The surface that the binder covers combines a stretch of strand, the loops beside it and one face of a helix. It belongs to a helix-turn-helix DNA-binding domain protein from unclassified Caudoviricetes, and the sequence shown may be a single domain of that protein. The binder is a nanobody (VHH) of 121 residues. All structures and binding outcomes here are computed, and none comes from a measurement.

Target sequence: MRPGEIVGEQIAEEGFRIRVLPPRPGARPITLSVGPAPRRHQPPRRRLRPNARTLYWVVAGELSEDRDESEHISRHYDFGIAIRSALRRANKLAAEPRRRKGKS

Starting nanobody: QVQLVESGGGLVQPGGSLRLSCAASGFTFRKYYMNWVRQPPGKGLEWVSGIAGSGRITTYADSVEGRFTIIRDNDKKMVYLQMTSLKTEDTAVYYCARYVISGGTLTFAHEGQGTQVTVSS

In silico complex, binder last:
């Protein structure tokens, strides 16, 4: 990956992975993942809707069913909104220009 | 090469029904979350509905919830939008699309020409 680059791909039927390389020298790629919260952390159905909403998590690293409630960065009830939230965080990381080699 | 071909649009009266179809090829269809988006006359794209790769999870814009149903057939690589109780504000060109990241933003990849739905008395 090039410094400051963001790439994203769908990695499962309801999973999306974003990788970002912060531009500072020596930085390693950071992974942010989006997917359904582990089943035990899904809220119960409310108001008997025809289709219950899925709770999506944004997490650092890879998706896992074993994650605890404290491990989500953010929570969303829409897949696209969750991806945009993860992307906002990735753009922040991509825009960290501090401590670059070679100054003007 | 990715292809999405929309069909099933037409002219209907308010309260009428239509079923739109989207034939997909050139990618692993069952892997992808799929969306219907629409473009009303003189306006930008508006998200309508989405469906997970398995078909088990569906979401809808508030303006269409209860009237539209999104369905997929992974064996035939098809996405459908069953529309009922159509209103004049549903008039638009309809596209099926995938989520993509371009230029640091989330956008819709819609490769087809779309299908025109016109709801008029």
């Amino acid at each position: 990956m090039r410094p400051g680059e963001i790439v994203g791909e769908q990695i499962a039927e309801e999973g999306f992975r974003i990788r970002v390389l912060p531009p500072r020298p020596g930085a390693r790629p950071i992974t942010l993942s989006v997917g359904p919260a582990p089943r035990r952390h899904q809220p119960p159905r409310r108001r008997l809707r025809p289709n219950a909403r899925t709770l999506y998590w944004v997490v650092a690293g890879e998706l896992s069913e074993d994650r605890d409630e404290s491990e989500h960065i953010s929570r969303h009830y829409d897949f696209g909104i969750a991806i945009r939230s993860a992307l906002r965080r990735a753009n922040k990381l991509a825009a960290e220009p501090r401590r670059r080699k070679g100054k003007s | 090469q990715v292809q999405l071909v929309e069909s099933g649009g037409g002219l209907v009266q308010p309260g009428g029904s239509l079923r739109l179809s989207c034939a997909a090829s050139g990618f692993t269809f069952r892997k992808y979350y799929m969306n219907w988006v629409r473009q009303p006359p003189g306006k930008g794209l508006e998200w309508v509905s989405g469906i997970a790769g398995s078909g088990r999870i569906t979401t809808y814009a508030d303006s269409v919830e209860g009237r539209f149903t999104i369905i997929r057939d992974n064996d035939k690589k098809m996405v459908y939008l069953q529309m009922t109780s159509l209103k004049t504000e549903d008039t638009a060109v309809y596209y099926c699309a995938r989520y993509v990241i371009s230029g640091g933003t989330l956008t819709f990849a819609h490769e087809g020409q779309g299908t025109q739905v016109t709801v008029s008395s």

Numbering is sequential along each chain and follows no antibody scheme. Residues belong to the nanobody unless marked as the target's. In the starting model, the first binding loop (CDR1) meets target Gln10 through Lys31, Tyr32 and Tyr33, while CDR2 lies against target Glu13, Glu14 and Thr54. CDR3 covers the helix with Tyr99 and Leu106 and sets Ile101 against target Phe16, Ile18 and Leu87. Each variant is compared with its parent, the best design up to that point.

Binding is evaluated for Tyr99Trp/Gly104Thr, which is predicted to hurt it severely. In the parent, Tyr99 rests on target Phe79 and Gly80, and the Gly104 backbone hydrogen-bonds to target Asn91. The variant has no reliable placement on the target. A larger ring may crowd the helix, or threonine may restrict a turn that glycine allows, but the two effects cannot be separated.

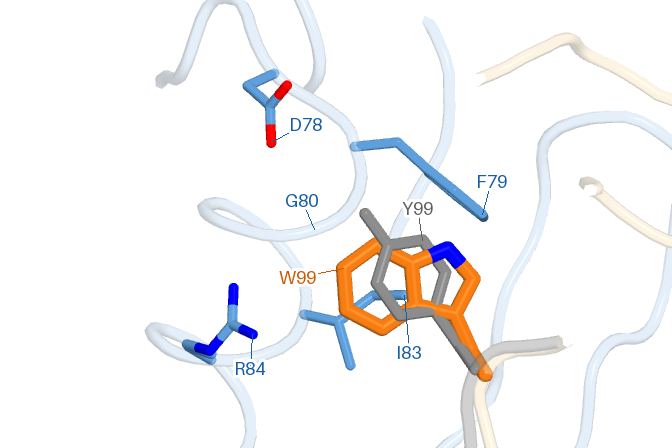
Tyr99Trp is overlaid on the parent's pose near target Phe79, Gly80 and Ile83, with the old side chain in gray, the new one in orange and target residues in blue. These views use one predicted model apiece and draw its polar contacts as dashes; some don't hold up in repeat predictions, and the text doesn't count them.

Checked in silico, Tyr33Glu/Gly104Asn looks like a large downgrade. The parent's Tyr33 holds target Gln10 through a backbone hydrogen bond and lies against target Phe79. Glutamate would put a charge beside that nonpolar ring, while asparagine alters the glycine that bonds to target Asn91. Either could explain why no dependable complex emerges.

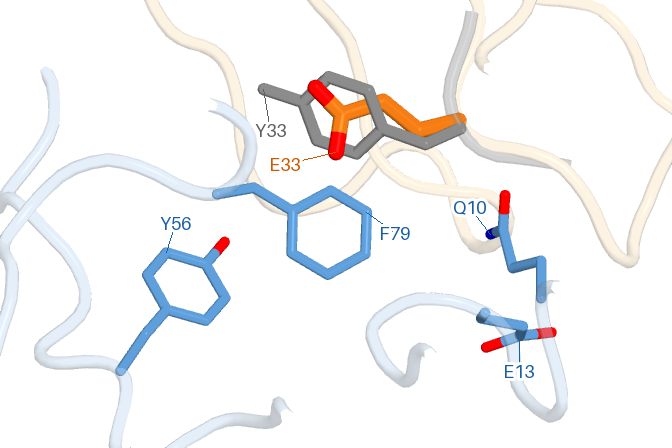
Tyr33Glu is overlaid on the parent's pose beside target Gln10, Glu13, Tyr56 and Phe79.

Grafting Tyr33Phe/Ala52Gly onto the parent improves its predicted grip on the target. Phe33 keeps both the backbone bond to target Gln10 and the contact with target Phe79, so neither needs the hydroxyl. Ala52 leans on target Glu14, whereas Gly52 only grazes target Glu13 and Glu14. Elsewhere, Tyr99 gains contact with target Ile83. The trimmed side chains may let the binder settle closer to the helix, and both mutations are carried forward.

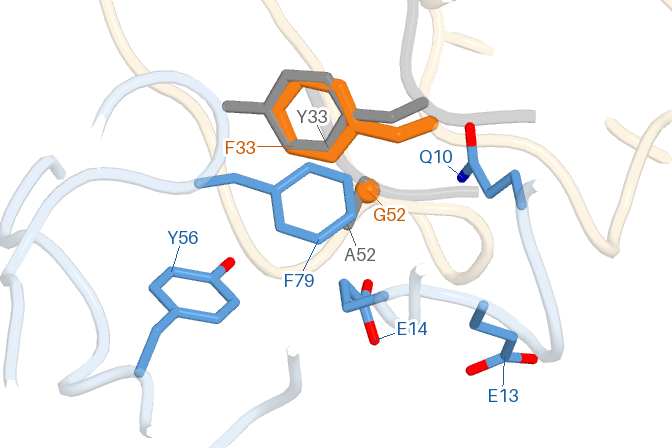
Tyr33Phe and Ala52Gly are shown with target Gln10, Glu13, Glu14 and Phe79.

The Tyr32Lys/Gly104Thr variant, modelled with the target, is seemingly a far weaker binder. It replaces the ring lying on target Gln10 with a flexible, charged chain, and its position becomes uncertain. Gly104 is again changed in a failing pair, which suggests a need for glycine without isolating it.

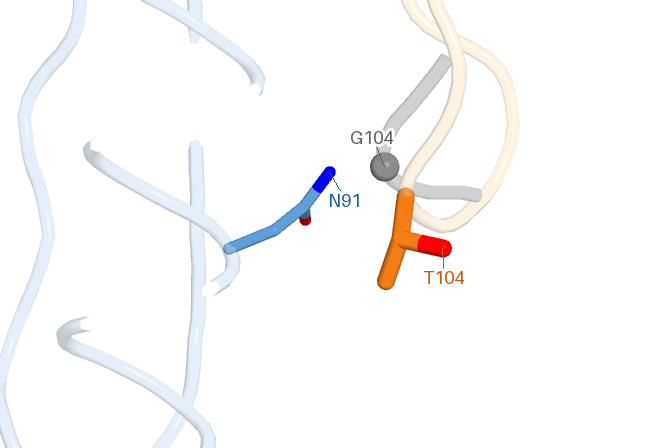
Gly104Thr is shown with target Asn91.

With Phe33His/Gly53Lys, the binder is expected to hold the target much less firmly. In the parent, Phe33 meets target Phe79 and the Gly53 backbone bonds to target Glu14; the variant's contacts cannot be read with confidence. Lysine might seem suited to this acidic loop, but there may be no room for it, and the more polar histidine may be a poorer partner for target Phe79.

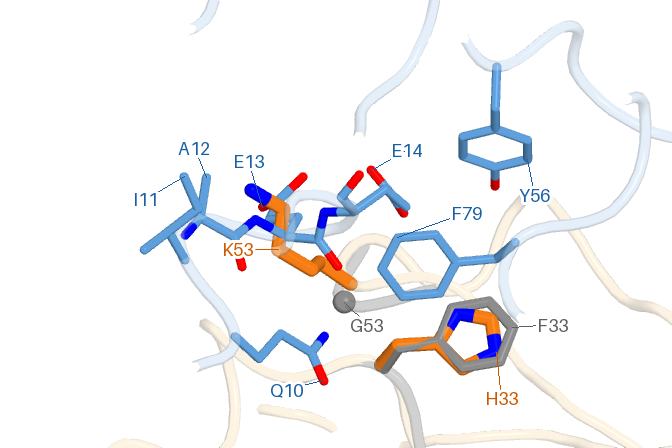
Phe33His and Gly53Lys are overlaid on the parent's pose near target Gln10, Glu13, Glu14 and Phe79.

Evaluation of Tyr32Asn/Ile57Gly predicts that the pair helps binding. Asn32 still lies against target Gln10. Position 57 gives up its packing against target Glu14 and Thr54 and instead forms a backbone hydrogen bond to target Thr54, while Thr59 gains contact and a hydrogen bond with target Asp78. Removing the branched side chain plausibly lets CDR2 approach more closely, although Arg56 now sits near the like charge of target Arg45. This variant becomes the parent.

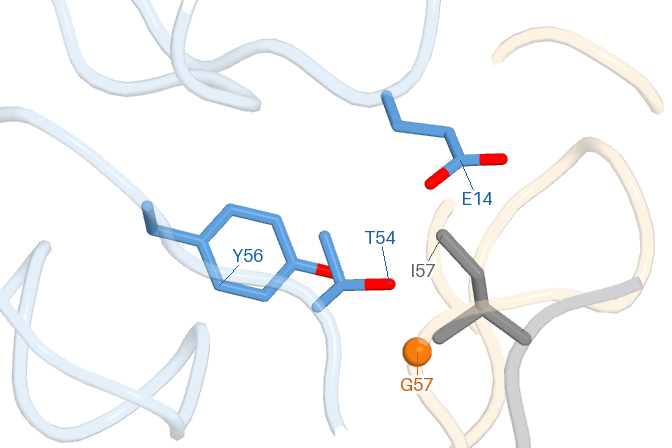
Ile57Gly is shown with target Glu14, Thr54 and Tyr56.

In silico, Gly53Met/Gly57Ala looks like a major step down. The parent's Gly53 only brushes target Glu14, and Gly57 bonds through its backbone to target Thr54. With side chains added at both sites, no convincing binding mode remains. At least one of these glycines may provide clearance or a backbone shape that CDR2 needs.

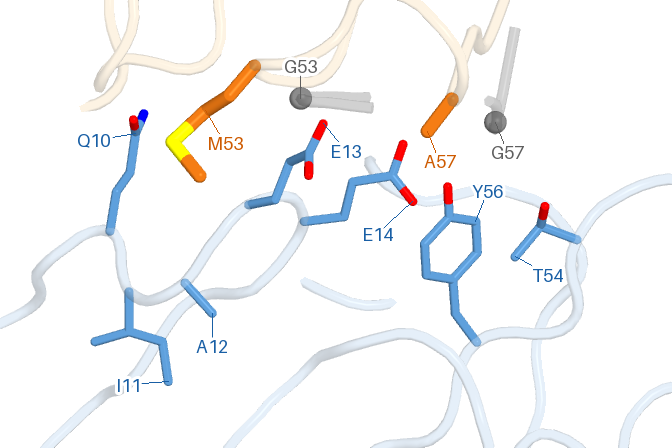
Gly53Met and Gly57Ala are shown with target Glu13, Glu14, Thr54 and Tyr56.

Introducing Gly52Lys/Gly104Tyr into the parent greatly loosens its modelled grip. Gly52 makes only glancing contact with target Glu14, and Gly104 supplies the backbone bond to target Asn91. The variant cannot be placed reliably, perhaps because bulky residues at these compact sites distort one or both loops.

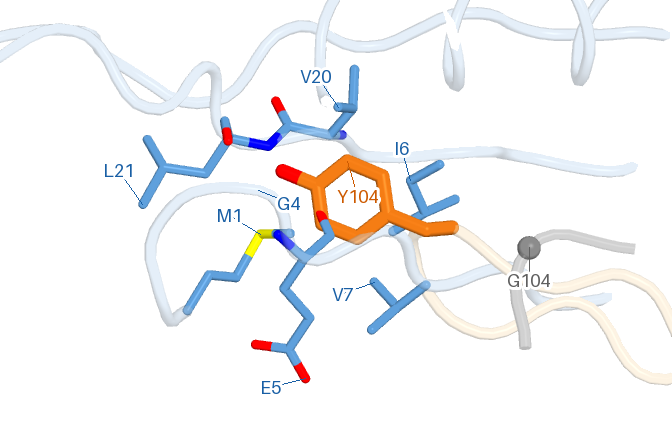
Gly104Tyr is overlaid on the parent's pose near target Met1, Ile6, Val7, Val20 and Leu21.

Modelled in complex, the Tyr32-restoring variant Asn32Tyr/Arg56His appears to be a stronger binder. Where Asn32 touches only target Gln10, Tyr32 extends along target Gln10, Ile11 and Ala12 and hydrogen-bonds to the backbone of the last. His56 replaces a like-charge encounter with packing against target Arg45, Pro50 and Ala52, plus a hydrogen bond to the target Pro50 backbone. A mostly neutral ring probably suits this basic loop better than arginine does.

The surrounding contacts also shift. Lys31 gains a backbone-to-backbone bond with target Glu13, Arg98 meets target Gln10, and the Tyr99 backbone bonds to that same glutamine. The bonds from Gly57, Thr59 and Gly104 to target Thr54, Asp78 and Asn91, respectively, are lost, so none appears indispensable. Both mutations are carried forward.

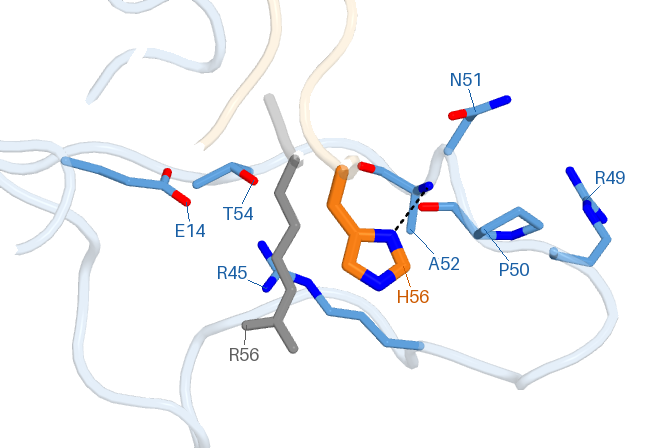
Arg56His is shown with target Arg45, Pro50, Asn51 and Ala52.

With Tyr32Val/Tyr99Met, the binder is predicted to hold on far less firmly. The parent's Tyr32 lines the target strand, and Tyr99 spans strand and helix, touching target Gln10, Phe16, Phe79, Gly80 and Ile83. The variant yields no trustworthy complex. Valine lacks the reach and hydroxyl of tyrosine, and methionine lacks its flat face, so either loss could be responsible.

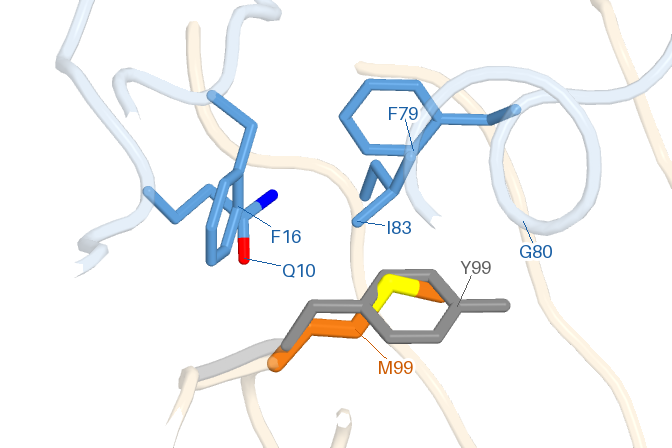
Tyr99Met is shown with target Gln10, Phe16, Phe79, Gly80 and Ile83.

Binding is computed for Phe33Tyr/Val100Lys, which neither helps nor hurts it appreciably. Either ring at position 33 lies against target Tyr56 and Phe79, with the backbone bond to target Gln10 intact. Lys100, like valine, only skims target Gly8 and Phe16. The unchanged contacts suggest that the hydroxyl and this peripheral side chain matter little, and the parent is retained.

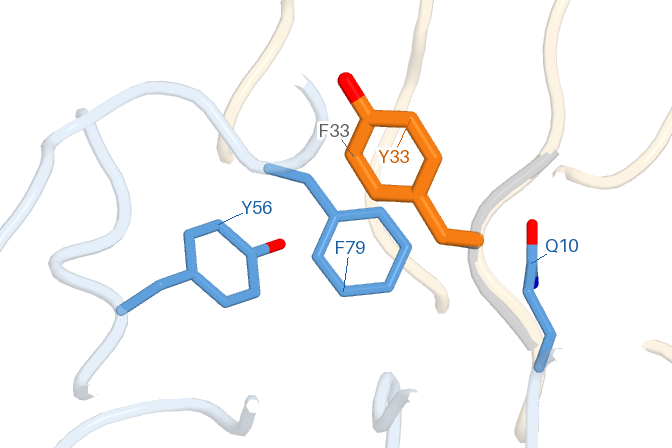
Phe33Tyr is shown with target Gln10, Tyr56 and Phe79.

Checked computationally, His56Arg/Gly57Ser looks like a downgrade. Arginine gives up the histidine's packing and hydrogen bond and returns a positive charge to the vicinity of target Arg45. Ser57 bonds to the target Thr54 backbone, replacing the backbone pairing of Gly57 with target Ala52. Ser54, Arg98 and Ile101 lose their respective contacts with target Glu14, Gln10 and Ile6, although Gly104 regains its bond to target Asn91. The result fits charge repulsion at position 56, but serine may contribute.

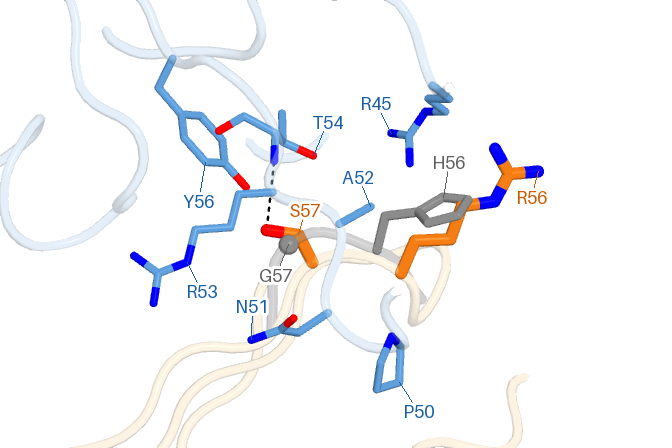
His56Arg and Gly57Ser are shown with target Arg45, Pro50, Ala52 and Thr54.

Grafting Tyr32Asn/Leu106Val onto the parent sharply weakens its predicted grip. The mutations remove the ring along the target strand and shorten the side chain resting on target Ile83 and Arg84, leaving the binder without a well-defined position. Because an earlier parent tolerates Asn32, suspicion falls on valine's shorter reach, though the backgrounds differ.

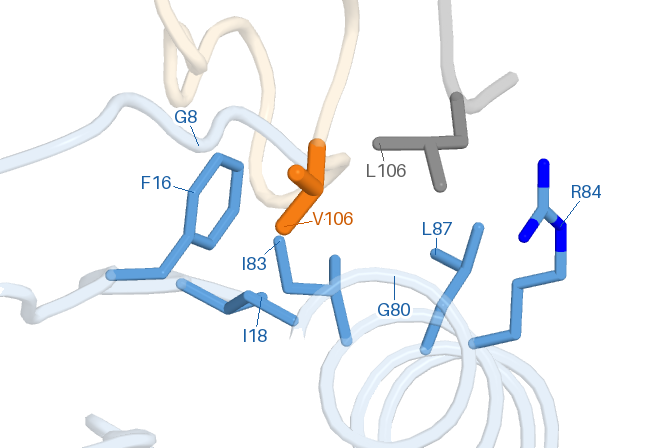
Leu106Val is overlaid on the parent's pose near target Gly80, Ile83, Arg84 and Leu87.

The Tyr32Trp/Gly55Ala variant, modelled with the target, is seemingly a weaker binder. Trp32 still covers target Gln10 and Ile11 but loses both the packing and the hydrogen bond at target Ala12. Gly55 lightly touches target Pro50 and Asn51, whereas Ala55 makes no consistent contact. Gly57 also loses its backbone pairing with target Ala52, while Thr59 gains contact with target Arg53. The cost may come from either loop.

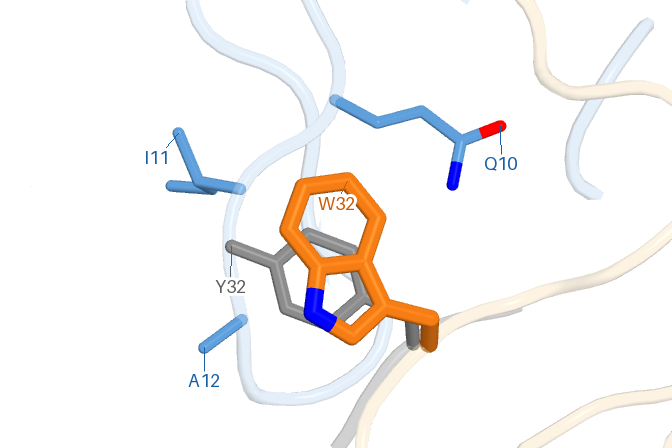
Tyr32Trp is shown with target Gln10, Ile11 and Ala12.

With Gly55Glu/Ile101Leu, the modelled binder holds the target much less firmly. Ile101 contacts target Ile6, Val7, Gly8, Phe16, Ile18 and Leu87 and pairs its backbone with that of target Gly8. Leucine loses this pairing along with target Ile6 and Ile18, suggesting that the patch selects for shape as well as hydrophobicity. Position 55 trades light contact with target Pro50 and Asn51 for a brush with the acidic target Glu14, an unpromising partner for glutamate, and His56 loses its packing against target Arg45.

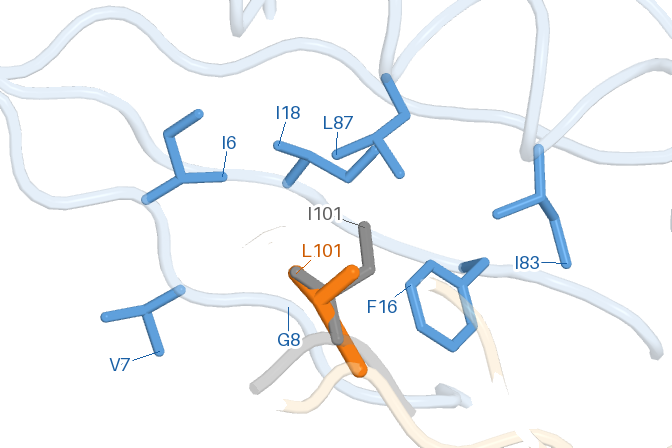
Ile101Leu is shown with target Ile6, Val7, Gly8, Phe16, Ile18 and Leu87.

Binding is evaluated for Thr58Tyr/Leu106Glu, which is predicted to impair it greatly. In the parent, Thr58 scarcely reaches target Asn51, while Leu106 lies on target Ile83 and Arg84. The variant has no credible bound arrangement. Glutamate could in principle pair with the arginine, but a charge against the isoleucine is probably costly, and the bulk of Tyr58 may also interfere.

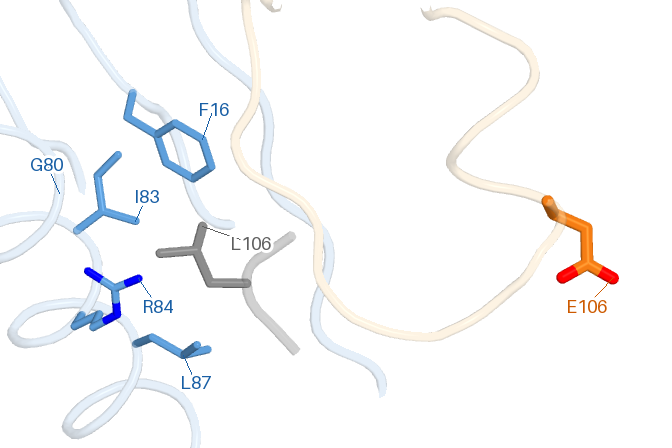
Leu106Glu is overlaid on the parent's pose near target Phe16, Ile83, Arg84 and Leu87.

The best design overall is the parent established by Asn32Tyr/Arg56His. It differs from the start by Tyr33Phe/Ala52Gly/Arg56His/Ile57Gly, since position 32 has returned to tyrosine. Its predicted binding is far better than that of the starting nanobody, and its interface is modelled with confidence.

Final nanobody: QVQLVESGGGLVQPGGSLRLSCAASGFTFRKYFMNWVRQPPGKGLEWVSGIGGSGHGTTYADSVEGRFTIIRDNDKKMVYLQMTSLKTEDTAVYYCARYVISGGTLTFAHEGQGTQVTVSS

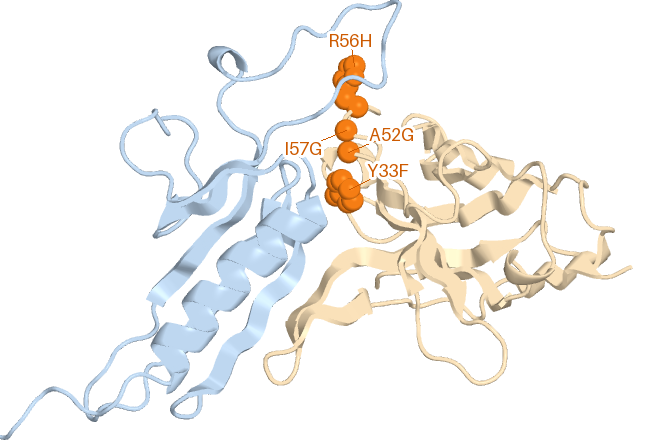
The whole final complex is shown with the target in pale blue, the binder in pale orange and the side chains that differ from the start as orange spheres.

Against this target, the predictions favor a binder that lines the strand around target Gln10 with hydrogen bonds and covers the adjoining nonpolar surface. They favor tyrosine at 32 to reach target Ala12, phenylalanine or tyrosine at 33 against target Tyr56 and Phe79, and tyrosine at 99 to bridge strand and helix. Isoleucine at 101 fits the patch around target Phe16 and Ile18, leucine at 106 covers target Ile83 and Arg84, and Lys31 adds a salt bridge to target Glu13. In CDR2, the preference is for glycines that let the backbone approach the target, with histidine at 56 beside target Arg45.

Because every mutation is tested in a pair, these preferences remain inferences. The models argue against arginine at 56, added bulk at the CDR2 glycines or Gly104, charge at 33 or 106, and reshaping the side chains at 99, 101 and 106, even with chemically similar residues.